A methionine lies exposed on a beta strand of our target, a DUF4429 domain-containing protein, and a nanobody rests two leucines against it. We are going to alter that nanobody step by step. Both the structures and the changes in binding come from a computational model that evaluates predicted interfaces, so nothing here is measured.

Here is the target: MASATDLFLSGDHEHAKQLVHAALIAQGFEVSLTPTRGFHARRGSQALTVLFGGLAGGKFQITFLIEFMVTEQGLLVARISRNMTGGALKGGAIGAVKTSNAFDETVARLQETLMRDGAFVSRLDHQ

And here is the starting nanobody: QVQLQESGGGLVQPGGSLRLSCAASGTISSKNDMGWYRQAPGKERELVASIAGGSSPLYAESVEGRFTISRDNVKNTLYLQMNSLKPEDTAMYYCRDITSGSWGQGTQVTVSS

Here is the predicted structure of the unmutated complex.
């Protein structure tokens, strides 16, 4: 269960960033720019809310940070991490597990989309 | 608790070079993610370069090809070699143990003619 994941991307950097943005939108995230031109991705999760039966606050918010970096060779990297200050952990240990599962699912779908568009190179998970 | 102390900042002309050092007061695991951040007046602190244990370095696009991050695990020291400096590189530079969340106190870099 990774705390952050690096996705190595091919092609024109601005086009690749647009693919990441579009993939997050397609998954239902509201996406805003960070001051460093990365993304904040936020969404509610009805599936997680239903799974909990509504008792732990009714609705879960999933918040991720996407930072863009480059390798020494100039390859674009999208680092996706959980925003630990965004309230996603207010459910304690149970909320942390469900946020981790949502993170894994989000990354998997993002990777699949990037592979389909031919922009995916490789992946590195961080603990 | 590990304490981080930066050094090597200063005033330099555009096109010049500086080498920043970050000494740690204790042992830092070779697997810890380490990084350099910078903060210009009126702006938020931004990641400039990071190096994960056993991984290749990553850089902000604005410094790619000009800055090089490295670490010496024996000396518990993180470095940032800054070449071809520009006025927009002017900022307070901070060392961070990203894994632990610890910050250094910062060292000022000023690029001005």
């Amino acid at each position: 269960m990774a705390s952050a994941t690096d996705l190595f991307l091919s092609g024109d950097h601005e086009h690749a960033k647009q693919l990441v943005h579009a993939a997050l939108i397609a998954q239902g995230f509201e996406v805003s720019l960070t001051p460093t031109r990365g993304f904040h991705a936020r969404r509610g999760s009805q599936a997680l809310t239903v799974l909990f039966g509504g008792l732990a606050g009714g609705k879960f918010q999933i918040t991720f940070l996407i930072e863009f970096m480059v390798t020494e060779q100039g390859l674009l990297v999208a680092r996706i991490s959980r925003n630990m200050t965004g309230g996603a952990l207010k459910g304690g240990a149970i909320g942390a597990v469900k946020t981790s599962n949502a993170f894994d699912e989000t990354v998997a779908r993002l990777q699949e989309t990037l592979m389909r568009d031919g922009a995916f190179v490789s992946r590195l998970d961080h603990q | 608790q590990v304490q981080l102390q930066e050094s090597g900042g200063g005033l330099v002309q555009p096109g010049g070079s500086l080498r920043l050092s970050c000494a740690a007061s204790g042992t830092i695991s070779s697997k810890n993610d380490m990084g350099w951040y910078r903060q210009a007046p009126g702006k938020e602190r931004e990641l400039v370069a990071s190096i994960a244990g056993g991984s290749s370095p990553l850089y902000a696009e604005s410094v790619e090809g000009r800055f090089t991050i490295s670490r010496d695990n024996v000396k518990n020291t993180l470095y940032l070699q800054m070449n071809s400096l520009k006025p927009e590189d002017t900022a307070m530079y901070y060392c961070r143990d990203i894994t632990s969340g610890s910050w250094g106190q910062g060292t000022q870099v000023t690029v001005s003619s």

Numbering runs sequentially along each chain, with no antibody scheme. That methionine is the target's Met69. The binder's framework Leu47 meets it, while Leu58 in CDR2 covers it along with target Thr71 and Val77. Binder Tyr59 makes a backbone-to-backbone hydrogen bond with target Val70 and also bonds to Glu72, and binder Glu61 forms a salt bridge with target Lys17. Each step starts from, and is compared with, the best design so far, which we call the reference.

We begin in CDR2 with alanine 52 to phenylalanine, and get a large predicted loss. The alanine only grazes the target's His126, and with phenylalanine the binder cannot be placed reliably. A rigid ring may be too bulky here.

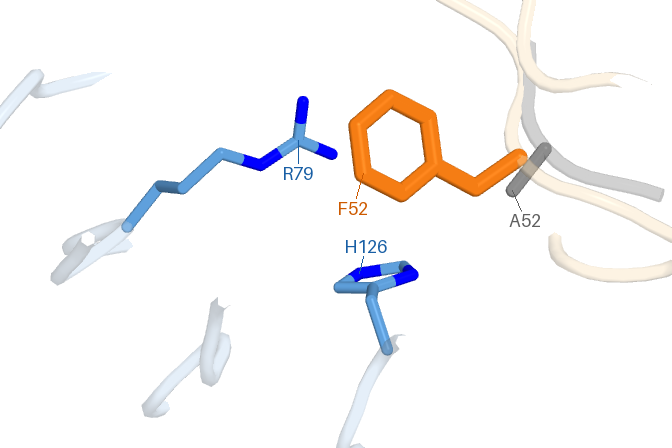
Alanine 52 to phenylalanine, overlaid on the earlier pose, with the old side chain gray, the new one orange, and target Arg79 and His126 blue. Here and below, any dashes link polar atoms that lie close in one sampled model; only those that persist from model to model count as bonds in the text.

Nearby in CDR2, serine 50 to aspartate brings a predicted gain. The serine scarcely reaches target Met69 and Arg79, whereas aspartate forms a salt bridge with the arginine. Giving that positive charge a partner is the likely benefit, and this design becomes the reference.

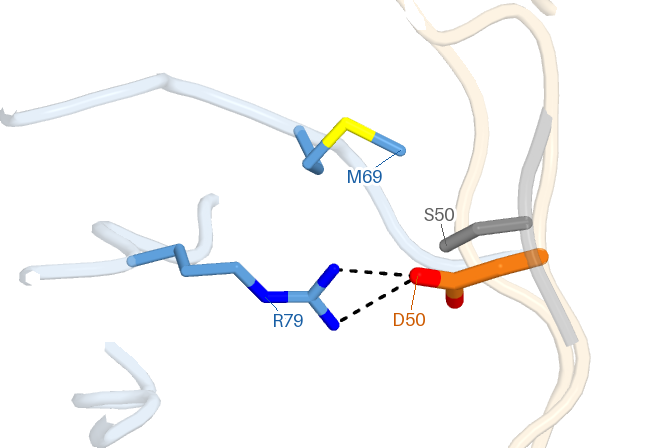
Serine 50 to aspartate, beside target Met69 and Arg79.

Next comes leucine 58 to tyrosine, and the predicted loss is large. Leucine fits against target Met69, Thr71 and Val77, but the variant has no dependable pose. That mostly nonpolar patch probably cannot accommodate a longer, flat side chain.

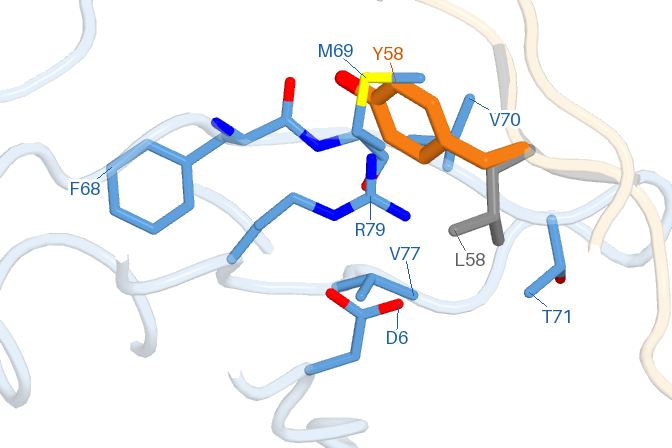
Leucine 58 to tyrosine, overlaid on the earlier pose near target Met69, Thr71 and Val77.

Taking aspartate 50 to isoleucine produces a large predicted loss. Isoleucine leans on target Met69, but the salt bridge to Arg79 is gone. Hydrophobic contact seems a poor exchange for the charge pair.

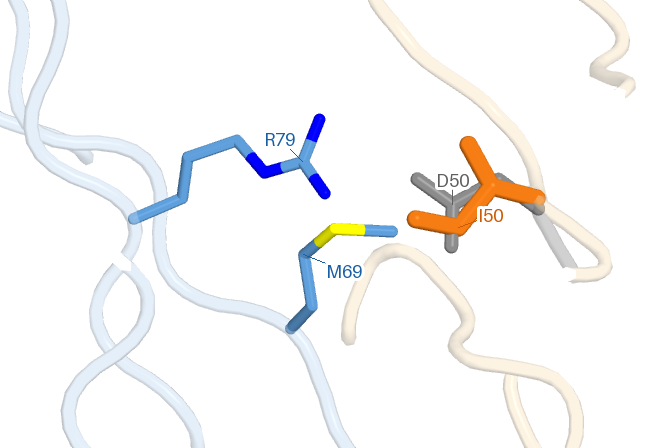
Aspartate 50 to isoleucine, with target Met69 and Arg79.

Now we try alanine 52 to methionine, and see a predicted gain. A glancing contact with target His126 becomes real packing. Methionine is flexible, so it can presumably follow the histidine's surface in a way that phenylalanine cannot. The reference now carries Asp50 and Met52.

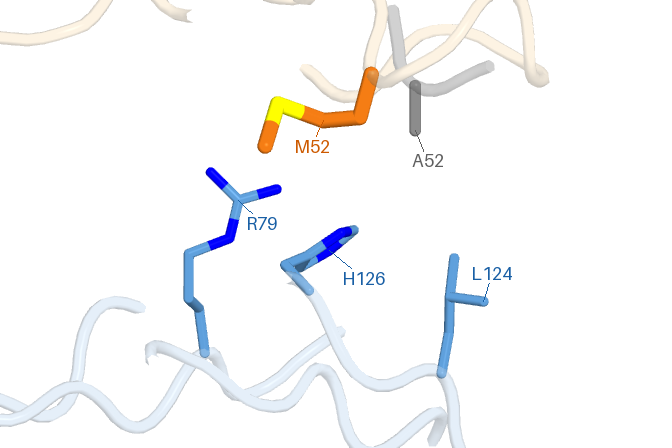
Alanine 52 to methionine, near target Arg79, Leu124 and His126.

This step combines three CDR2 replacements: aspartate 50 to serine, proline 57 to phenylalanine and tyrosine 59 to tryptophan. Together they give a large predicted loss. The old residues engage target Arg79, Val70 and Glu72, and without them no convincing complex emerges. We cannot divide the blame from this step alone.

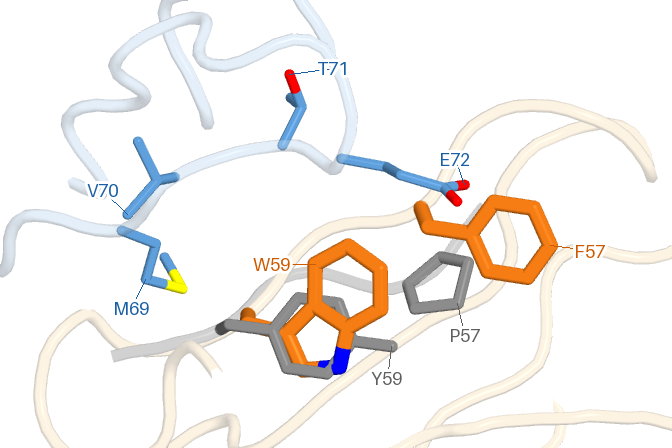
Tyrosine 59 to tryptophan and proline 57 to phenylalanine, along target Met69 through Glu72.

Serine 30 to lysine in CDR1, with aspartate 50 to serine and methionine 52 to alanine, comes out as a large predicted loss. Position 30 has no stable contact either way. The bridge to target Arg79 becomes a hydrogen bond, and the packing on target His126 fades. Binder Asp33 picks up a hydrogen bond to that histidine, apparently too little to compensate.

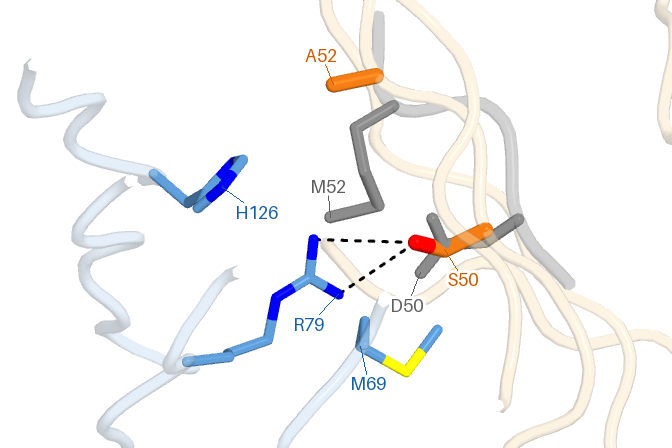
Aspartate 50 to serine and methionine 52 to alanine, with target Met69, Arg79 and His126.

With serine 56 to asparagine, in CDR2, predicted binding stays about level. Neither polar side chain holds a contact with the target, which may be why. We keep the serine.

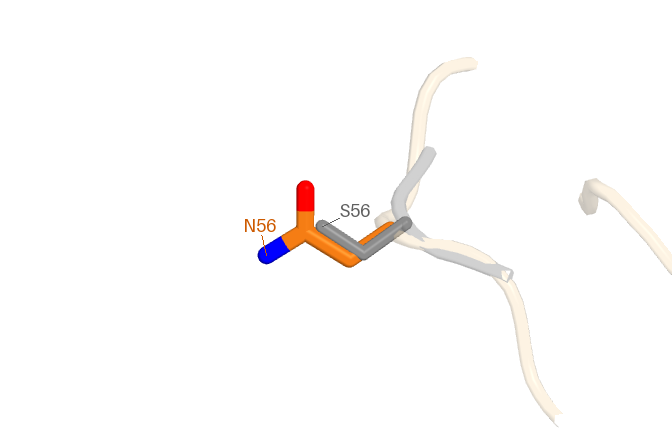
Serine 56 to asparagine, with no target residue close enough to draw.

Now we change all three loops: serine 30 to lysine in CDR1, glycine 53 to aspartate in CDR2 and threonine 99 to aspartate in CDR3. The result is a predicted gain. Asp53 just brushes target Leu124 and His126, positions 30 and 99 make no lasting contact, and binder Pro57 eases off target Glu72. These contacts do not explain the gain, and no single replacement can claim it. All three enter the reference.

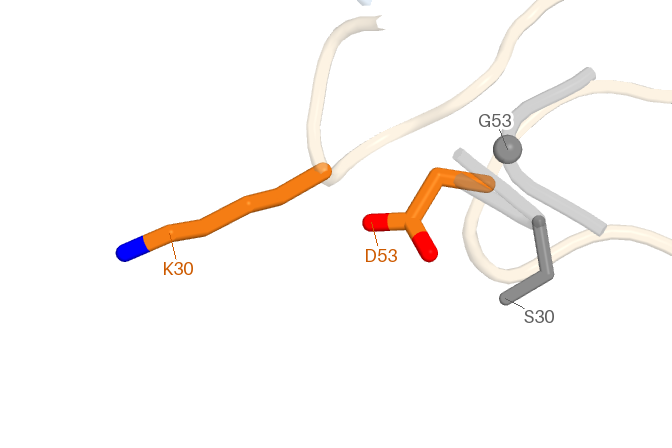
Glycine 53 to aspartate and serine 30 to lysine, with no target residue near enough to draw.

Aspartate 50 to serine, this time alone, causes a large predicted loss. Serine still hydrogen bonds to target Arg79, and binder Glu44 gains contact with target Pro35. The comparison suggests that a neutral hydrogen bond cannot stand in for the negative charge.

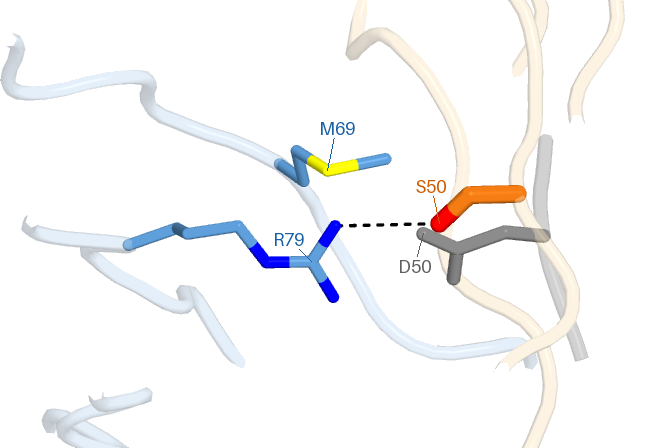
Aspartate 50 to serine, beside target Met69 and Arg79.

Changing methionine 52 to leucine leaves the prediction essentially unchanged. Both lie against target His126, so either aliphatic side chain seems to serve. Methionine stays.

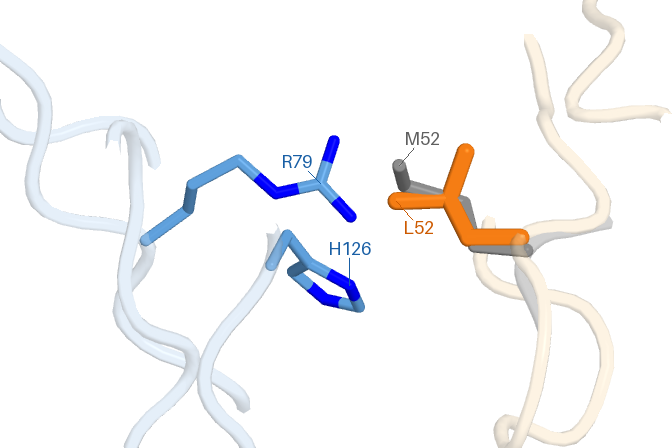
Methionine 52 to leucine, with target Arg79 and His126.

We next take aspartate 50 to asparagine, serine 55 to phenylalanine and tyrosine 59 to methionine, all in CDR2. A large predicted loss follows, and the binder sits differently. Ser55 only skims target Phe8 and Leu124, whereas Phe55 covers Met69, Val70, Thr71 and Val77. But Asn50 has no partner, and Met59 trades the bonds to target Val70 and Glu72 for a faint touch on Thr36. The new packing apparently cannot repay those losses.

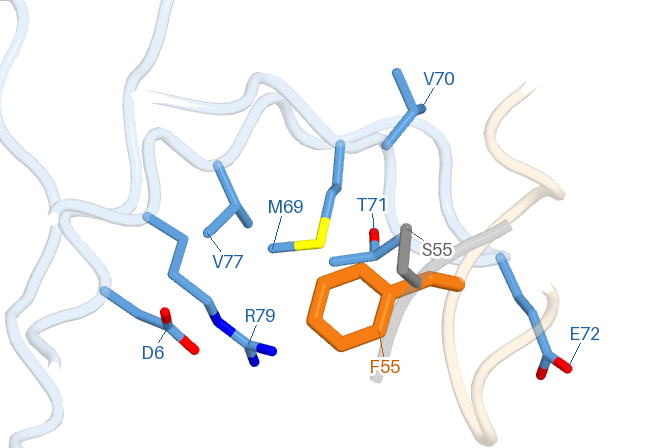
Serine 55 to phenylalanine, with the old binder overlaid on the new pose, near target Met69, Val70, Thr71 and Val77.

Lysine 31 to serine in CDR1, serine 56 to alanine and leucine 58 to methionine together yield a predicted loss. Positions 31 and 56 give up light contacts with target Gln127 and Thr71, respectively. Met58 keeps leucine's partners and adds target Phe8, so reaching more residues is no guarantee of improvement. Any of the three could be responsible.

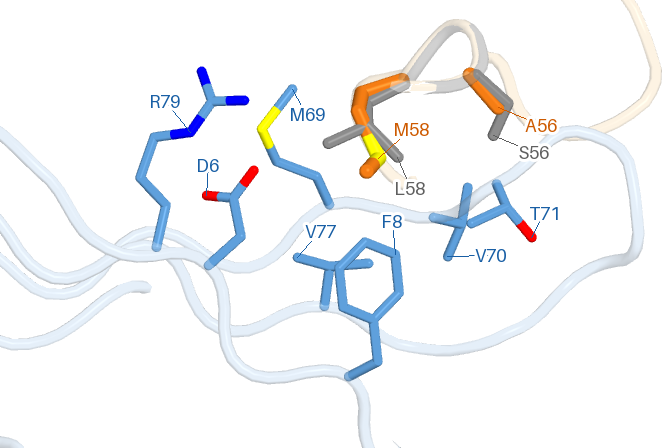
Leucine 58 to methionine and serine 56 to alanine, near target Phe8, Met69, Thr71 and Val77.

For glycine 54 to alanine, serine 56 to threonine and leucine 58 to aspartate, all in CDR2, the predicted loss is large. No trustworthy pose remains. Gly54 and Ser56 only graze target Leu124 and Thr71, so a charge on leucine's nonpolar patch is the natural suspect, though it is not tested alone.

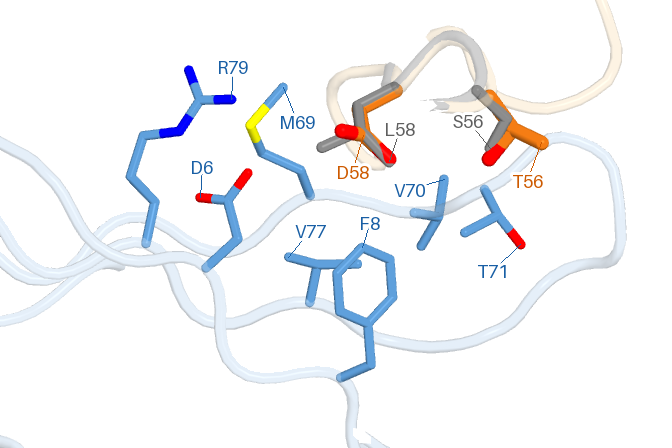
Leucine 58 to aspartate and serine 56 to threonine, overlaid on the earlier pose near target Met69, Thr71 and Val77.

Then three neighbours change: proline 57 to histidine, leucine 58 to asparagine and tyrosine 59 to lysine. We get a large predicted loss, and the binder's placement becomes uncertain. The original stretch lies along target Met69 through Glu72, so these polar replacements probably disturb packing and hydrogen bonding together.

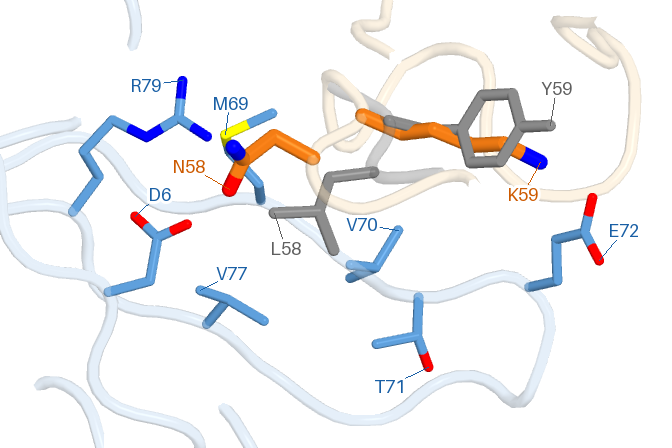
Leucine 58 to asparagine and tyrosine 59 to lysine, overlaid on the earlier pose along target Met69 through Glu72.

Back in CDR1, lysine 31 to asparagine gives a large predicted loss. Both residues make only marginal contact with target Gln127. A positive charge disappears, but the contacts do not account for the result.

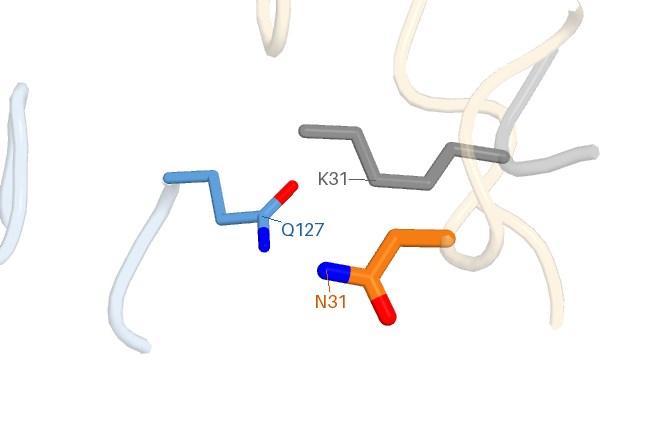
Lysine 31 to asparagine, beside target Gln127.

From proline 57 to leucine comes a large predicted loss. Either residue just skims target Val70, Thr71 and Glu72, but the binder's neighbouring Tyr59 loses its hydrogen bond to Glu72. Proline restricts the backbone, and may thereby hold the tyrosine in position.

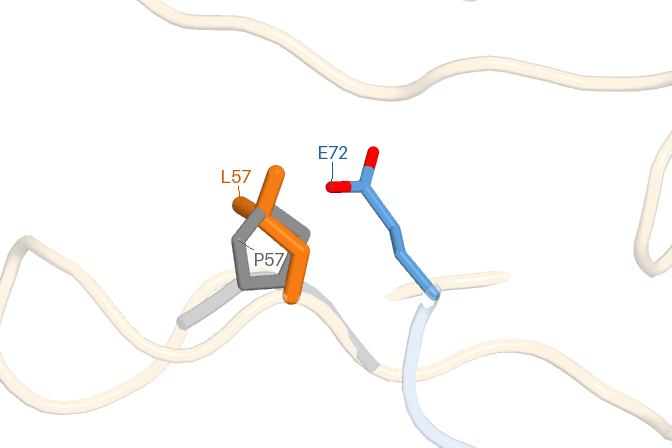
Proline 57 to leucine, beside target Glu72.

Combining aspartate 50 to arginine, aspartate 53 to isoleucine and tyrosine 59 to tryptophan leads to a large predicted loss. Where the old residues bond to target Arg79, Val70 and Glu72 and brush Leu124 and His126, the variant finds no reliable fit. Repulsion between the two arginines is plausible, though the other replacements may contribute.

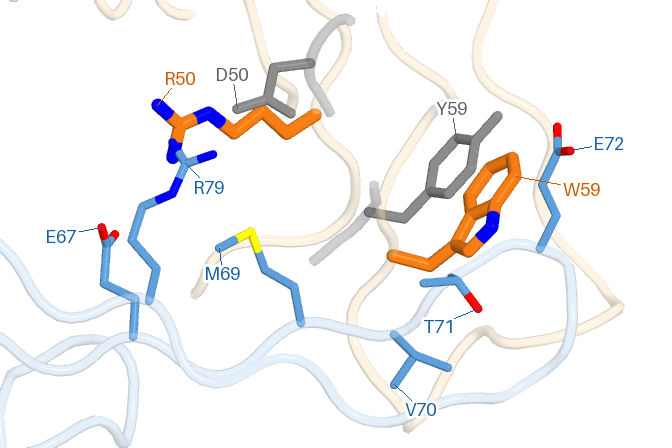
Tyrosine 59 to tryptophan and aspartate 50 to arginine, near target Val70, Glu72 and Arg79.

The best design, then, carries serine 30 to lysine, serine 50 to aspartate, alanine 52 to methionine, glycine 53 to aspartate and threonine 99 to aspartate. It shows a large predicted gain over the start, and its interface is modelled with confidence.

Here is its sequence: QVQLQESGGGLVQPGGSLRLSCAASGTISKKNDMGWYRQAPGKERELVADIMDGSSPLYAESVEGRFTISRDNVKNTLYLQMNSLKPEDTAMYYCRDIDSGSWGQGTQVTVSS

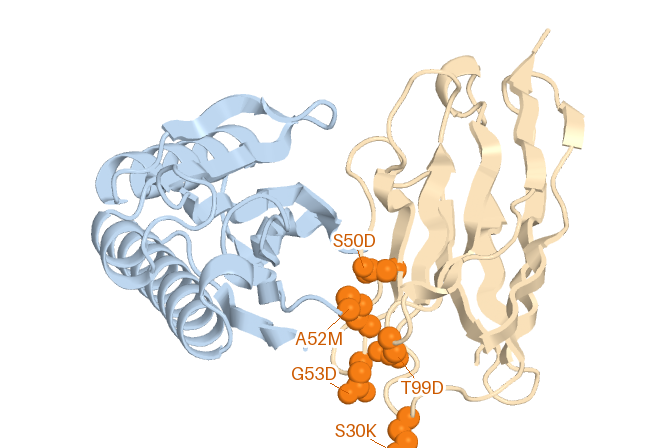
The final complex, with the target pale blue, the binder pale orange and the side chains that differ from the start as orange spheres.

So what does this target want? The predictions favor a CDR2 with aspartate at 50 to pair with target Arg79, methionine or leucine at 52 against target His126, and leucine at 58 on target Met69, Thr71 and Val77. They favor keeping the binder's Pro57 and Tyr59, the latter bonded to target Val70 and Glu72, although the tyrosine is never replaced alone. The framework completes the interface, with Glu46, Leu47, Glu61 and Glu64 meeting target Thr36, Met69, Lys17 and Val70, respectively. The binder's Lys31 is also preferred, as are Lys30, Asp53 and Asp99 as a group, for reasons the contacts leave open. What the predictions discourage is giving up the negative charge at 50, putting an aromatic ring at 52 or 58, or trading established polar bonds for extra hydrophobic contact.